Client: The target is a DUF3253 domain-containing protein from Cyclobacteriaceae, possibly a single domain of it: MDILKVAILEMSRIRADKSFCPSEVVRAMYPESWRHFLTDVREKAWEMYLEGEINLSQKGKSLDKHQKPRGPLRISKPISEGGC

The starting design is an 86-residue minibinder: MDEEFEEFLKELKEIVKEYSPDNRGAAREFFEKNGLSEKEIKQIIGYFNMYINLLKEEYGDDLSKEQKEDIEMEEVAISVLEEMLQ

Folding the sequences together gives this model.
Amino acid sequence: MDILKVAILEMSRIRADKSFCPSEVVRAMYPESWRHFLTDVREKAWEMYLEGEINLSQKGKSLDKHQKPRGPLRISKPISEGGC
Amino acid sequence: MDEEFEEFLKELKEIVKEYSPDNRGAAREFFEKNGLSEKEIKQIIGYFNMYINLLKEEYGDDLSKEQKEDIEMEEVAISVLEEMLQ
């Protein structure tokens, strides 16, 4: 069972158009021990981004899919390409 | 998508509703039958904590019937899973 994936998707569903960071997920799940789980959530979010299930950004920019990011991330719903 | 966990949640919800209000034994038996690891138990507890807190923060008392049922199931589940960790 991929519980972290479902957790990320559920927060995305509840937060609608609002972005969030991996730390918000892990702090909501484990208020007292979240630091031990942050890497797991960041890695899961990266995998989901590569699969197109979520969007990840840093400083307002989309990420290079060939290199795992370091530092703060924003998770949001997949970007629909604007039709124009 | 992880259909296995979504099916797990659906089945758990049905068990909690069917055996209510004396549903803790059935829920524990369900978790034991699924052969959950300690890591999985902690992740499921974390998922339920997150869900409950986010819904209450986002919607307050304006929860749908389905959301209320999910929270009731999840509160029973958290209690049982925490006992299994002891």
């Amino acid at each position: 069972m991929d519980i972290l994936k479902v957790a990320i998707l559920e927060m995305s569903r509840i937060r609608a158009d609002k972005s969030f960071c991996p730390s918000e997920v892990v702090r909501a799940m484990y208020p007292e021990s979240w630091r031990h789980f942050l890497t797991d959530v960041r890695e899961k979010a990266w995998e989901m981004y590569l699969e197109g299930e979520i969007n990840l950004s840093q400083k307002g920019k989309s990420l290079d899919k060939h290199q795992k990011p370091r530092g703060p991330l924003r998770i949001s719903k997949p970007i629909s390409e604007g039709g124009c | 998508m992880d259909e296995e966990f979504e099916e797990f949640l659906k089945e758990l919800k049905e068990i909690v509703k069917e055996y209510s209000p004396d549903n803790r034994g059935a829920a524990r038996e369900f978790f034991e039958k699924n052969g959950l690891s300690e890591k999985e138990i902690k992740q499921i507890i974390g998922y339920f904590n997150m869900y409950i807190n986010l819904l209450k923060e986002e919607y307050g008392d304006d929860l749908s019937k389905e959301q209320k049922e999910d929270i009731e199931m999840e509160e029973v589940a958290i209690s049982v899973l925490e006992e299994m960790l002891q």

How does it sit?

Consultant: The structures and binding changes described here are all computed, not measured. The binder's third helix lies along the target, placing Q43 and I44 on target I3, Y47 on V6, A7 and E10, and M50 among A7, E10, M11, A28 and M29. Farther along, binder Y51, L54 and E58 meet target I14. From the first helix, F5 and F8 cover the target's N-terminal end. Each round makes replacements in the template, the best design so far.

Client: What comes of K to R at position 42 and E to Y at position 58?

Consultant: Predicted binding is essentially unchanged, so the template stays. Binder position 42 keeps its backbone hydrogen bond to target Y30, and the new tyrosine rests on target I14 as the glutamate does.

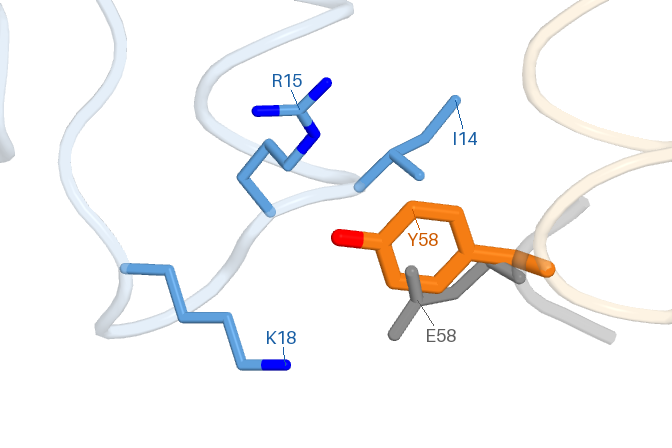
E to Y at position 58 beside target I14, R15 and K18, with the old side chain gray, the new one orange and target residues blue. Only one of the repeated predictions is pictured each time, with dashes for its possible hydrogen bonds; the text follows the consensus of the predictions, so the two can differ.

Client: And Y to H at position 51?

Consultant: Predicted binding is improved, and this becomes the template. The tyrosine lies against target E10 and I14; histidine gives up I14 but hydrogen-bonds to E10. The smaller ring probably puts a donor where the carboxylate can use it.

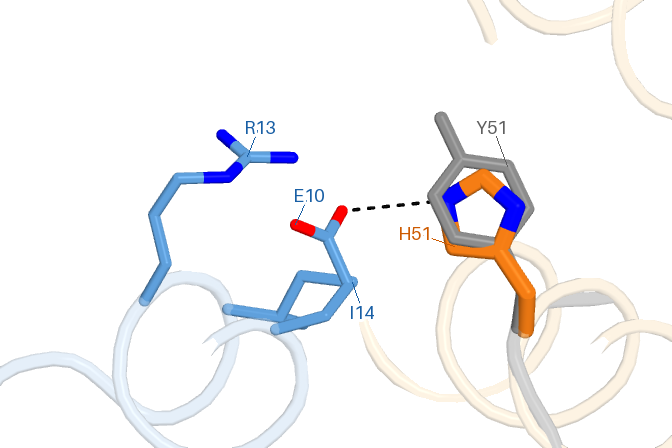
Y to H at position 51, with target E10, R13 and I14.

Client: What about D to F at position 2, F to V at position 5 and L to M at position 54?

Consultant: They reduce predicted binding and are dropped. In the binder's opening loop, F2 reaches target V6 and L9 but forfeits a hydrogen bond to the backbone of target D2. The smaller V5 loses target I3, while M54 keeps leucine's partners. Binder H51's hydrogen bond also goes, as do salt bridges from binder E57 and E58 to target R15 and K18. No single replacement can be blamed.

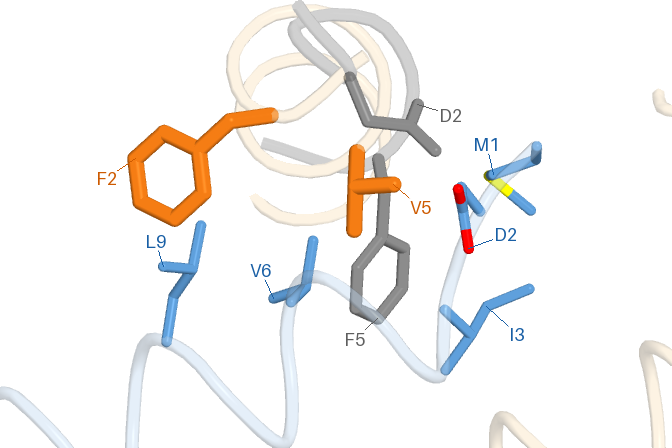
D to F at position 2 and F to V at position 5, with target M1, D2, I3, V6 and L9.

Client: Next is G to F at position 46, M to F at position 50 and L to W at position 54.

Consultant: Predicted binding is greatly reduced, and the template stands. No reliable bound arrangement emerges, so there are no new contacts to read. In the template, G46 grazes target A28, M29 and Y30, while M50 and L54 already lie against the target, so three aromatic rings may be too much bulk.

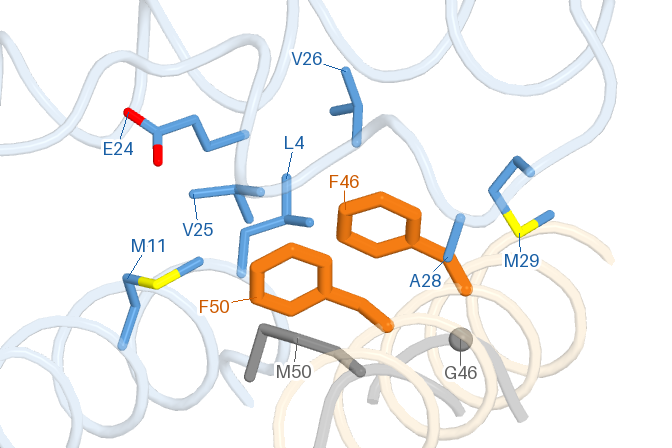
M to F at position 50 and G to F at position 46, with target residues including M11, V25, A28 and M29.

Client: How about F to Y at position 5 with M to V at position 50?

Consultant: The pair sharply reduces predicted binding and is discarded. The binder cannot be placed with confidence. Short, branched valine may fail to span target A7, M11, A28 and M29 as methionine does, or tyrosine's hydroxyl may suit the greasy patch of target M1, I3 and V6 poorly.

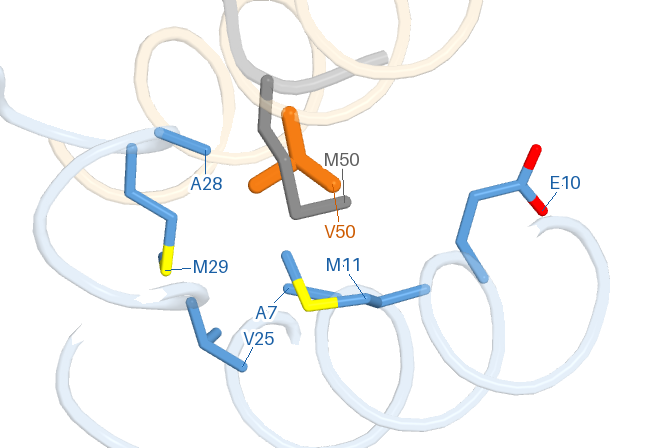
M to V at position 50, with target A7, E10, M11, V25, A28 and M29.

Client: What follows from M to D at position 1 and Y to I at position 47?

Consultant: A large reduction in predicted binding, so neither is kept. Binder D1 turns a packing contact with target K5 into a salt bridge, but sits near the like charge of target E53. Binder I47 retains target V6 and A7 and adds I3, yet H51 loses its hydrogen bond. The gains apparently fail to cover the costs.

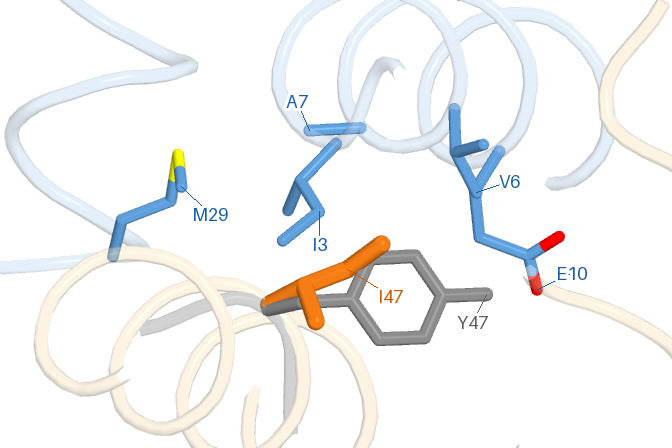
Y to I at position 47, with target I3, V6, A7, E10 and M29.

Client: And G to Y at position 46 with N to W at position 49?

Consultant: Predicted binding is strongly reduced, leaving the template in place. Both original residues only brush the target around A28 and M29. The tyrosine now presses on target M29 and Y30, while the tryptophan finds no lasting partner. Crowding is possible, but the contacts don't explain so large a loss.

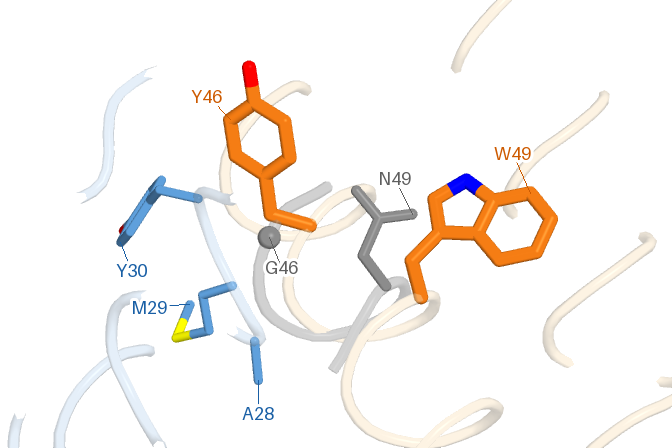
G to Y at position 46 and N to W at position 49, with target A28, M29 and Y30.

Client: What of N to Y at position 49 and M to R at position 50?

Consultant: This round greatly reduces predicted binding and is set aside. With no dependable complex to inspect, I can only infer that arginine brings a charge into methionine's largely nonpolar site. The tyrosine may contribute too.

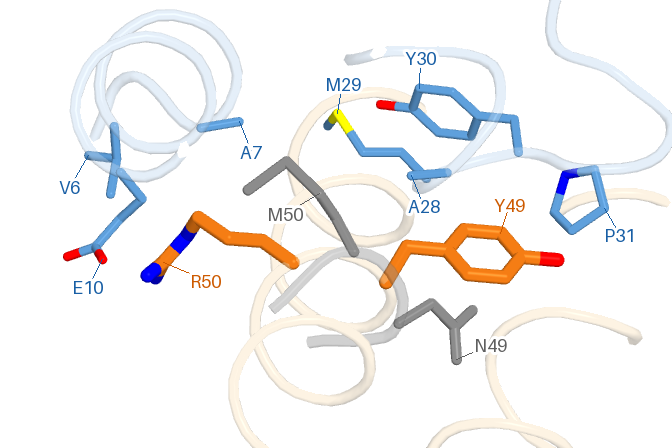
M to R at position 50 and N to Y at position 49, with target residues including A7, E10, A28 and M29.

Client: Now take F to V at position 8, Q to W at position 43 and H to I at position 51.

Consultant: Predicted binding is much reduced, and none carries forward. Tryptophan extends glutamine's contact with target I3 to L4, M29, Y30 and F37. However, binder V8 loses target M1, and I51 touches target E10 without being able to hydrogen-bond to it. Those losses may outweigh the broader packing.

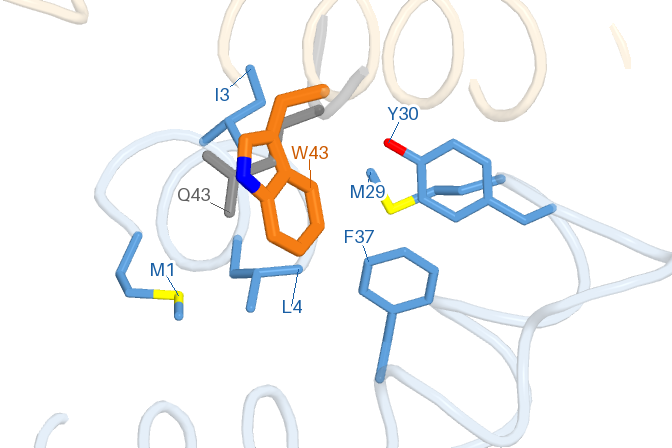
Q to W at position 43, with target M1, I3, L4, M29, Y30 and F37.

Client: What happens with D to L at position 2, V to A at position 16 and E to D at position 74?

Consultant: Predicted binding is reduced, so the template holds. Leucine touches target V6 in place of M1 and D2, surrendering the hydrogen bond to the target backbone, and binder H51's bond also disappears. Positions 16 and 74 have no stable target contact before or after, though they might affect the binder's fold.

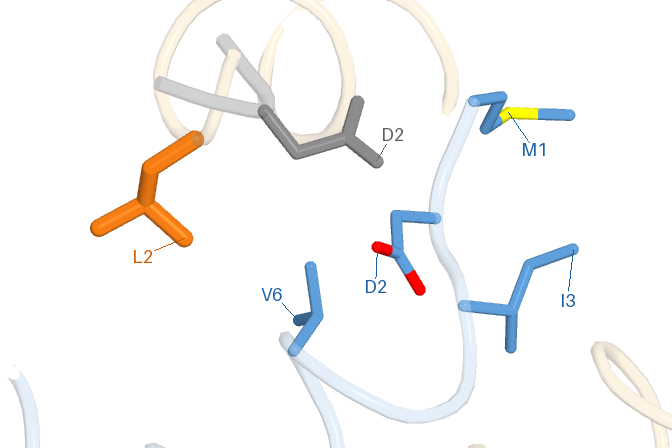
D to L at position 2, with target M1, D2, I3 and V6.

Client: And G to A at position 46 with L to M at position 54?

Consultant: They leave predicted binding about the same and are not adopted. Alanine settles against target M29 and Y30, and methionine keeps target M11 and I14. Elsewhere, binder M50 loses target M11 and binder E57 loses its salt bridge. These modest nonpolar changes seem tolerated, perhaps with gains and losses cancelling.

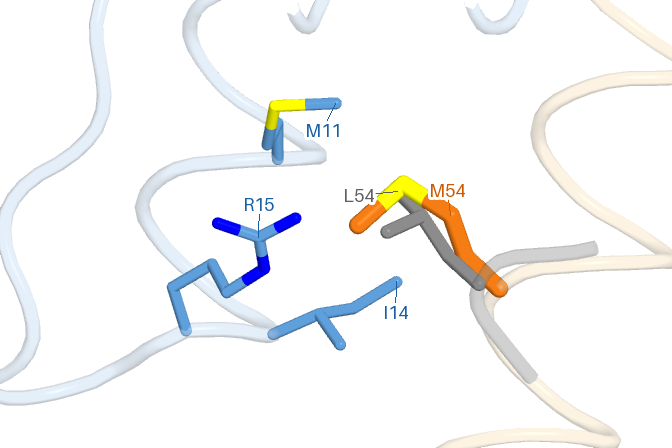
L to M at position 54, with target M11, I14 and R15.

Client: How do K to F at position 42 and E to Q at position 75 fare?

Consultant: They improve predicted binding, and both enter the template. Where lysine only skims target Y30, phenylalanine lies against Y30 and F37 and makes a backbone hydrogen bond to Y30. Binder N49 also gains a hydrogen bond to the backbone of target M29. Aromatic packing is a plausible cause, since position 75 makes no steady target contact, but the replacements are not tested separately.

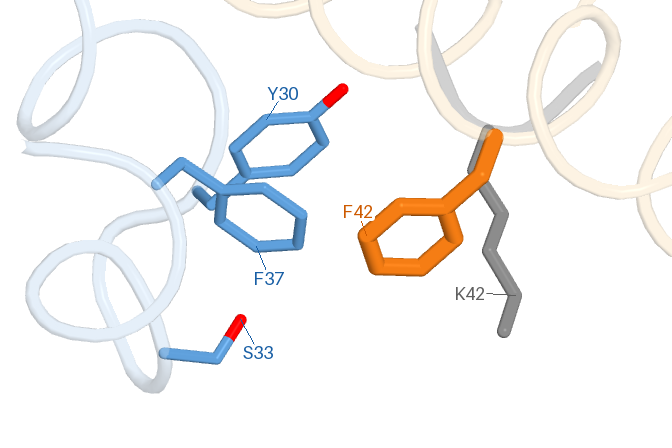
K to F at position 42, with target Y30, S33 and F37.

Client: What about E to Q at position 6, I to V at position 15 and N to S at position 53?

Consultant: Predicted binding is improved, making this the template. Binder Q6 touches target V6 just as glutamate does, position 15 stays off the interface, and serine drops a faint contact with target A28. Binder L55 now reaches target I14, which may reflect a subtle repositioning, but the contacts offer no clear explanation.

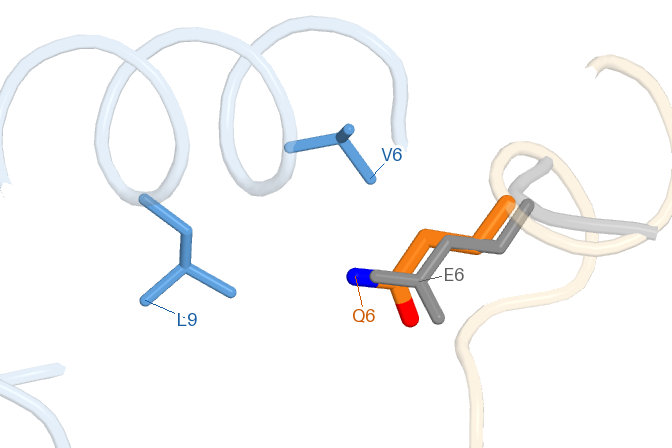
E to Q at position 6, with target V6 and L9.

Client: Then E to Y at position 3 and L to K at position 55?

Consultant: Predicted binding is heavily reduced, and both are rejected. Binder E3 lies on target K5 and V6 and forms a salt bridge with K5, whereas tyrosine touches only target M1. Lysine loses leucine's contact with target I14, and binder H51's hydrogen bond goes too. Both ends of the interface appear to suffer.

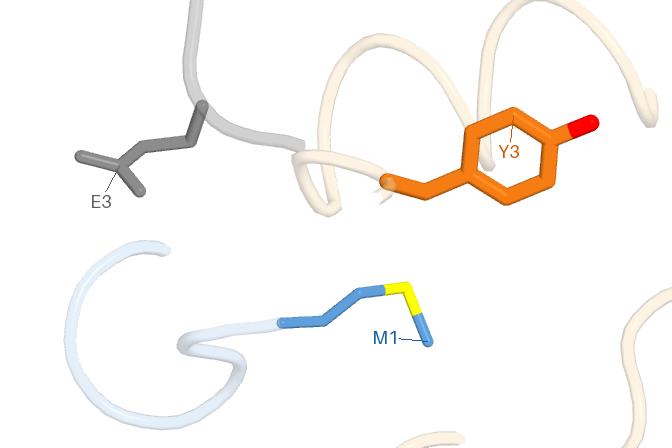
E to Y at position 3 near target M1, with the old binder laid onto the new pose.

Client: What does L to K at position 54 do?

Consultant: On its own it greatly reduces predicted binding, so leucine stays. Leucine contacts target M11, I14 and R15. Lysine keeps the first two, but binder E57 and E58 both lose their salt bridges to R15. A positive charge probably sits badly on a nonpolar patch beside an arginine.

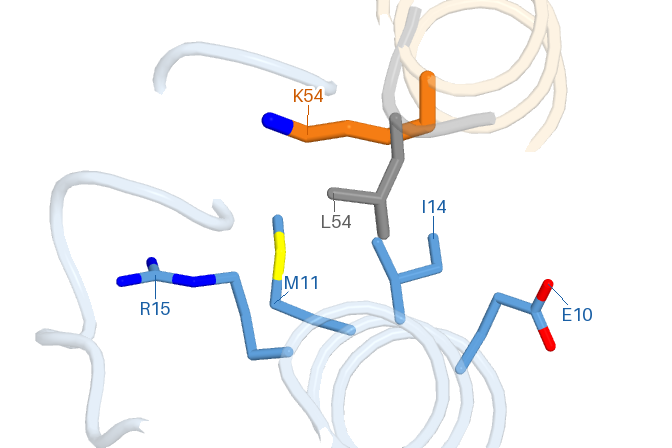
L to K at position 54, with target E10, M11, I14 and R15.

Client: And E to G at position 3 with E to N at position 4?

Consultant: Predicted binding is effectively unchanged, and the template is retained. Binder N4 still touches target M1. Glycine gives up E3's packing and its salt bridge to target K5, but also removes a negative charge near target D2, which may compensate. That bridge therefore looks dispensable.

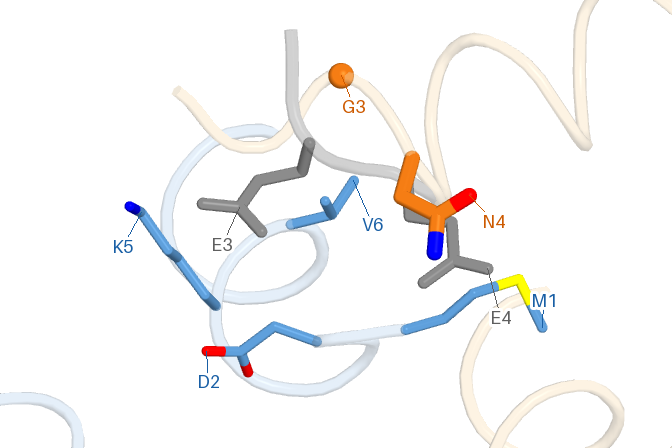
E to G at position 3 and E to N at position 4, with target M1, D2, K5 and V6.

Client: Which design comes out best overall?

Consultant: It is this one: MDEEFQEFLKELKEVVKEYSPDNRGAAREFFEKNGLSEKEIFQIIGYFNMHISLLKEEYGDDLSKEQKEDIEMEQVAISVLEEMLQ

It carries E to Q at position 6, I to V at position 15, K to F at position 42, Y to H at position 51, N to S at position 53 and E to Q at position 75. Predicted binding is greatly improved over the start, and the interface is modelled with confidence.

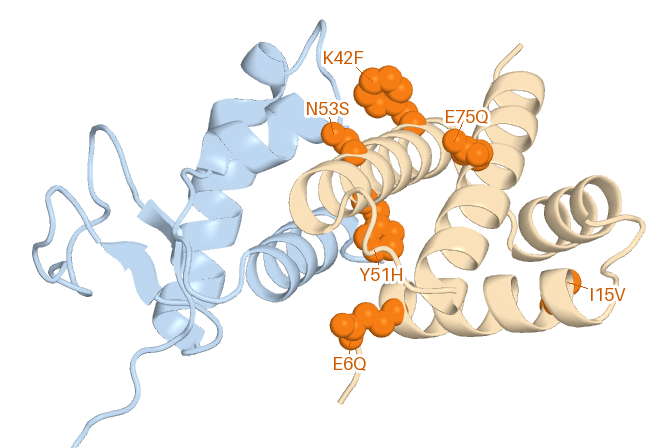
The whole final complex, with the target pale blue, the binder pale orange and side chains that differ from the start as orange spheres.

Client: So what does this target want from a binder?

Consultant: The predictions favor a largely nonpolar face on the third helix: Y47 on target V6 and A7, a flexible M50 among target A7, M11, A28 and M29, and L54 and L55 on target I14. Binder F5 and F8 add aromatic cover near the target's N-terminus. Around that core, they favor a hydrogen-bonding histidine at position 51 for target E10 and, probably, an aromatic ring at position 42 for target Y30 and F37. Acidic residues at positions 57 and 58 complement target R15 and K18.

They argue most directly against lysine at position 54, where methionine seems tolerated. Combined replacements also caution against changing binder M50 or Y47, shrinking F5 or F8, making position 2 hydrophobic, or putting large rings at positions 46 and 49. Every round that loses the hydrogen bond between binder H51 and target E10 has reduced predicted binding, even when new contacts form elsewhere.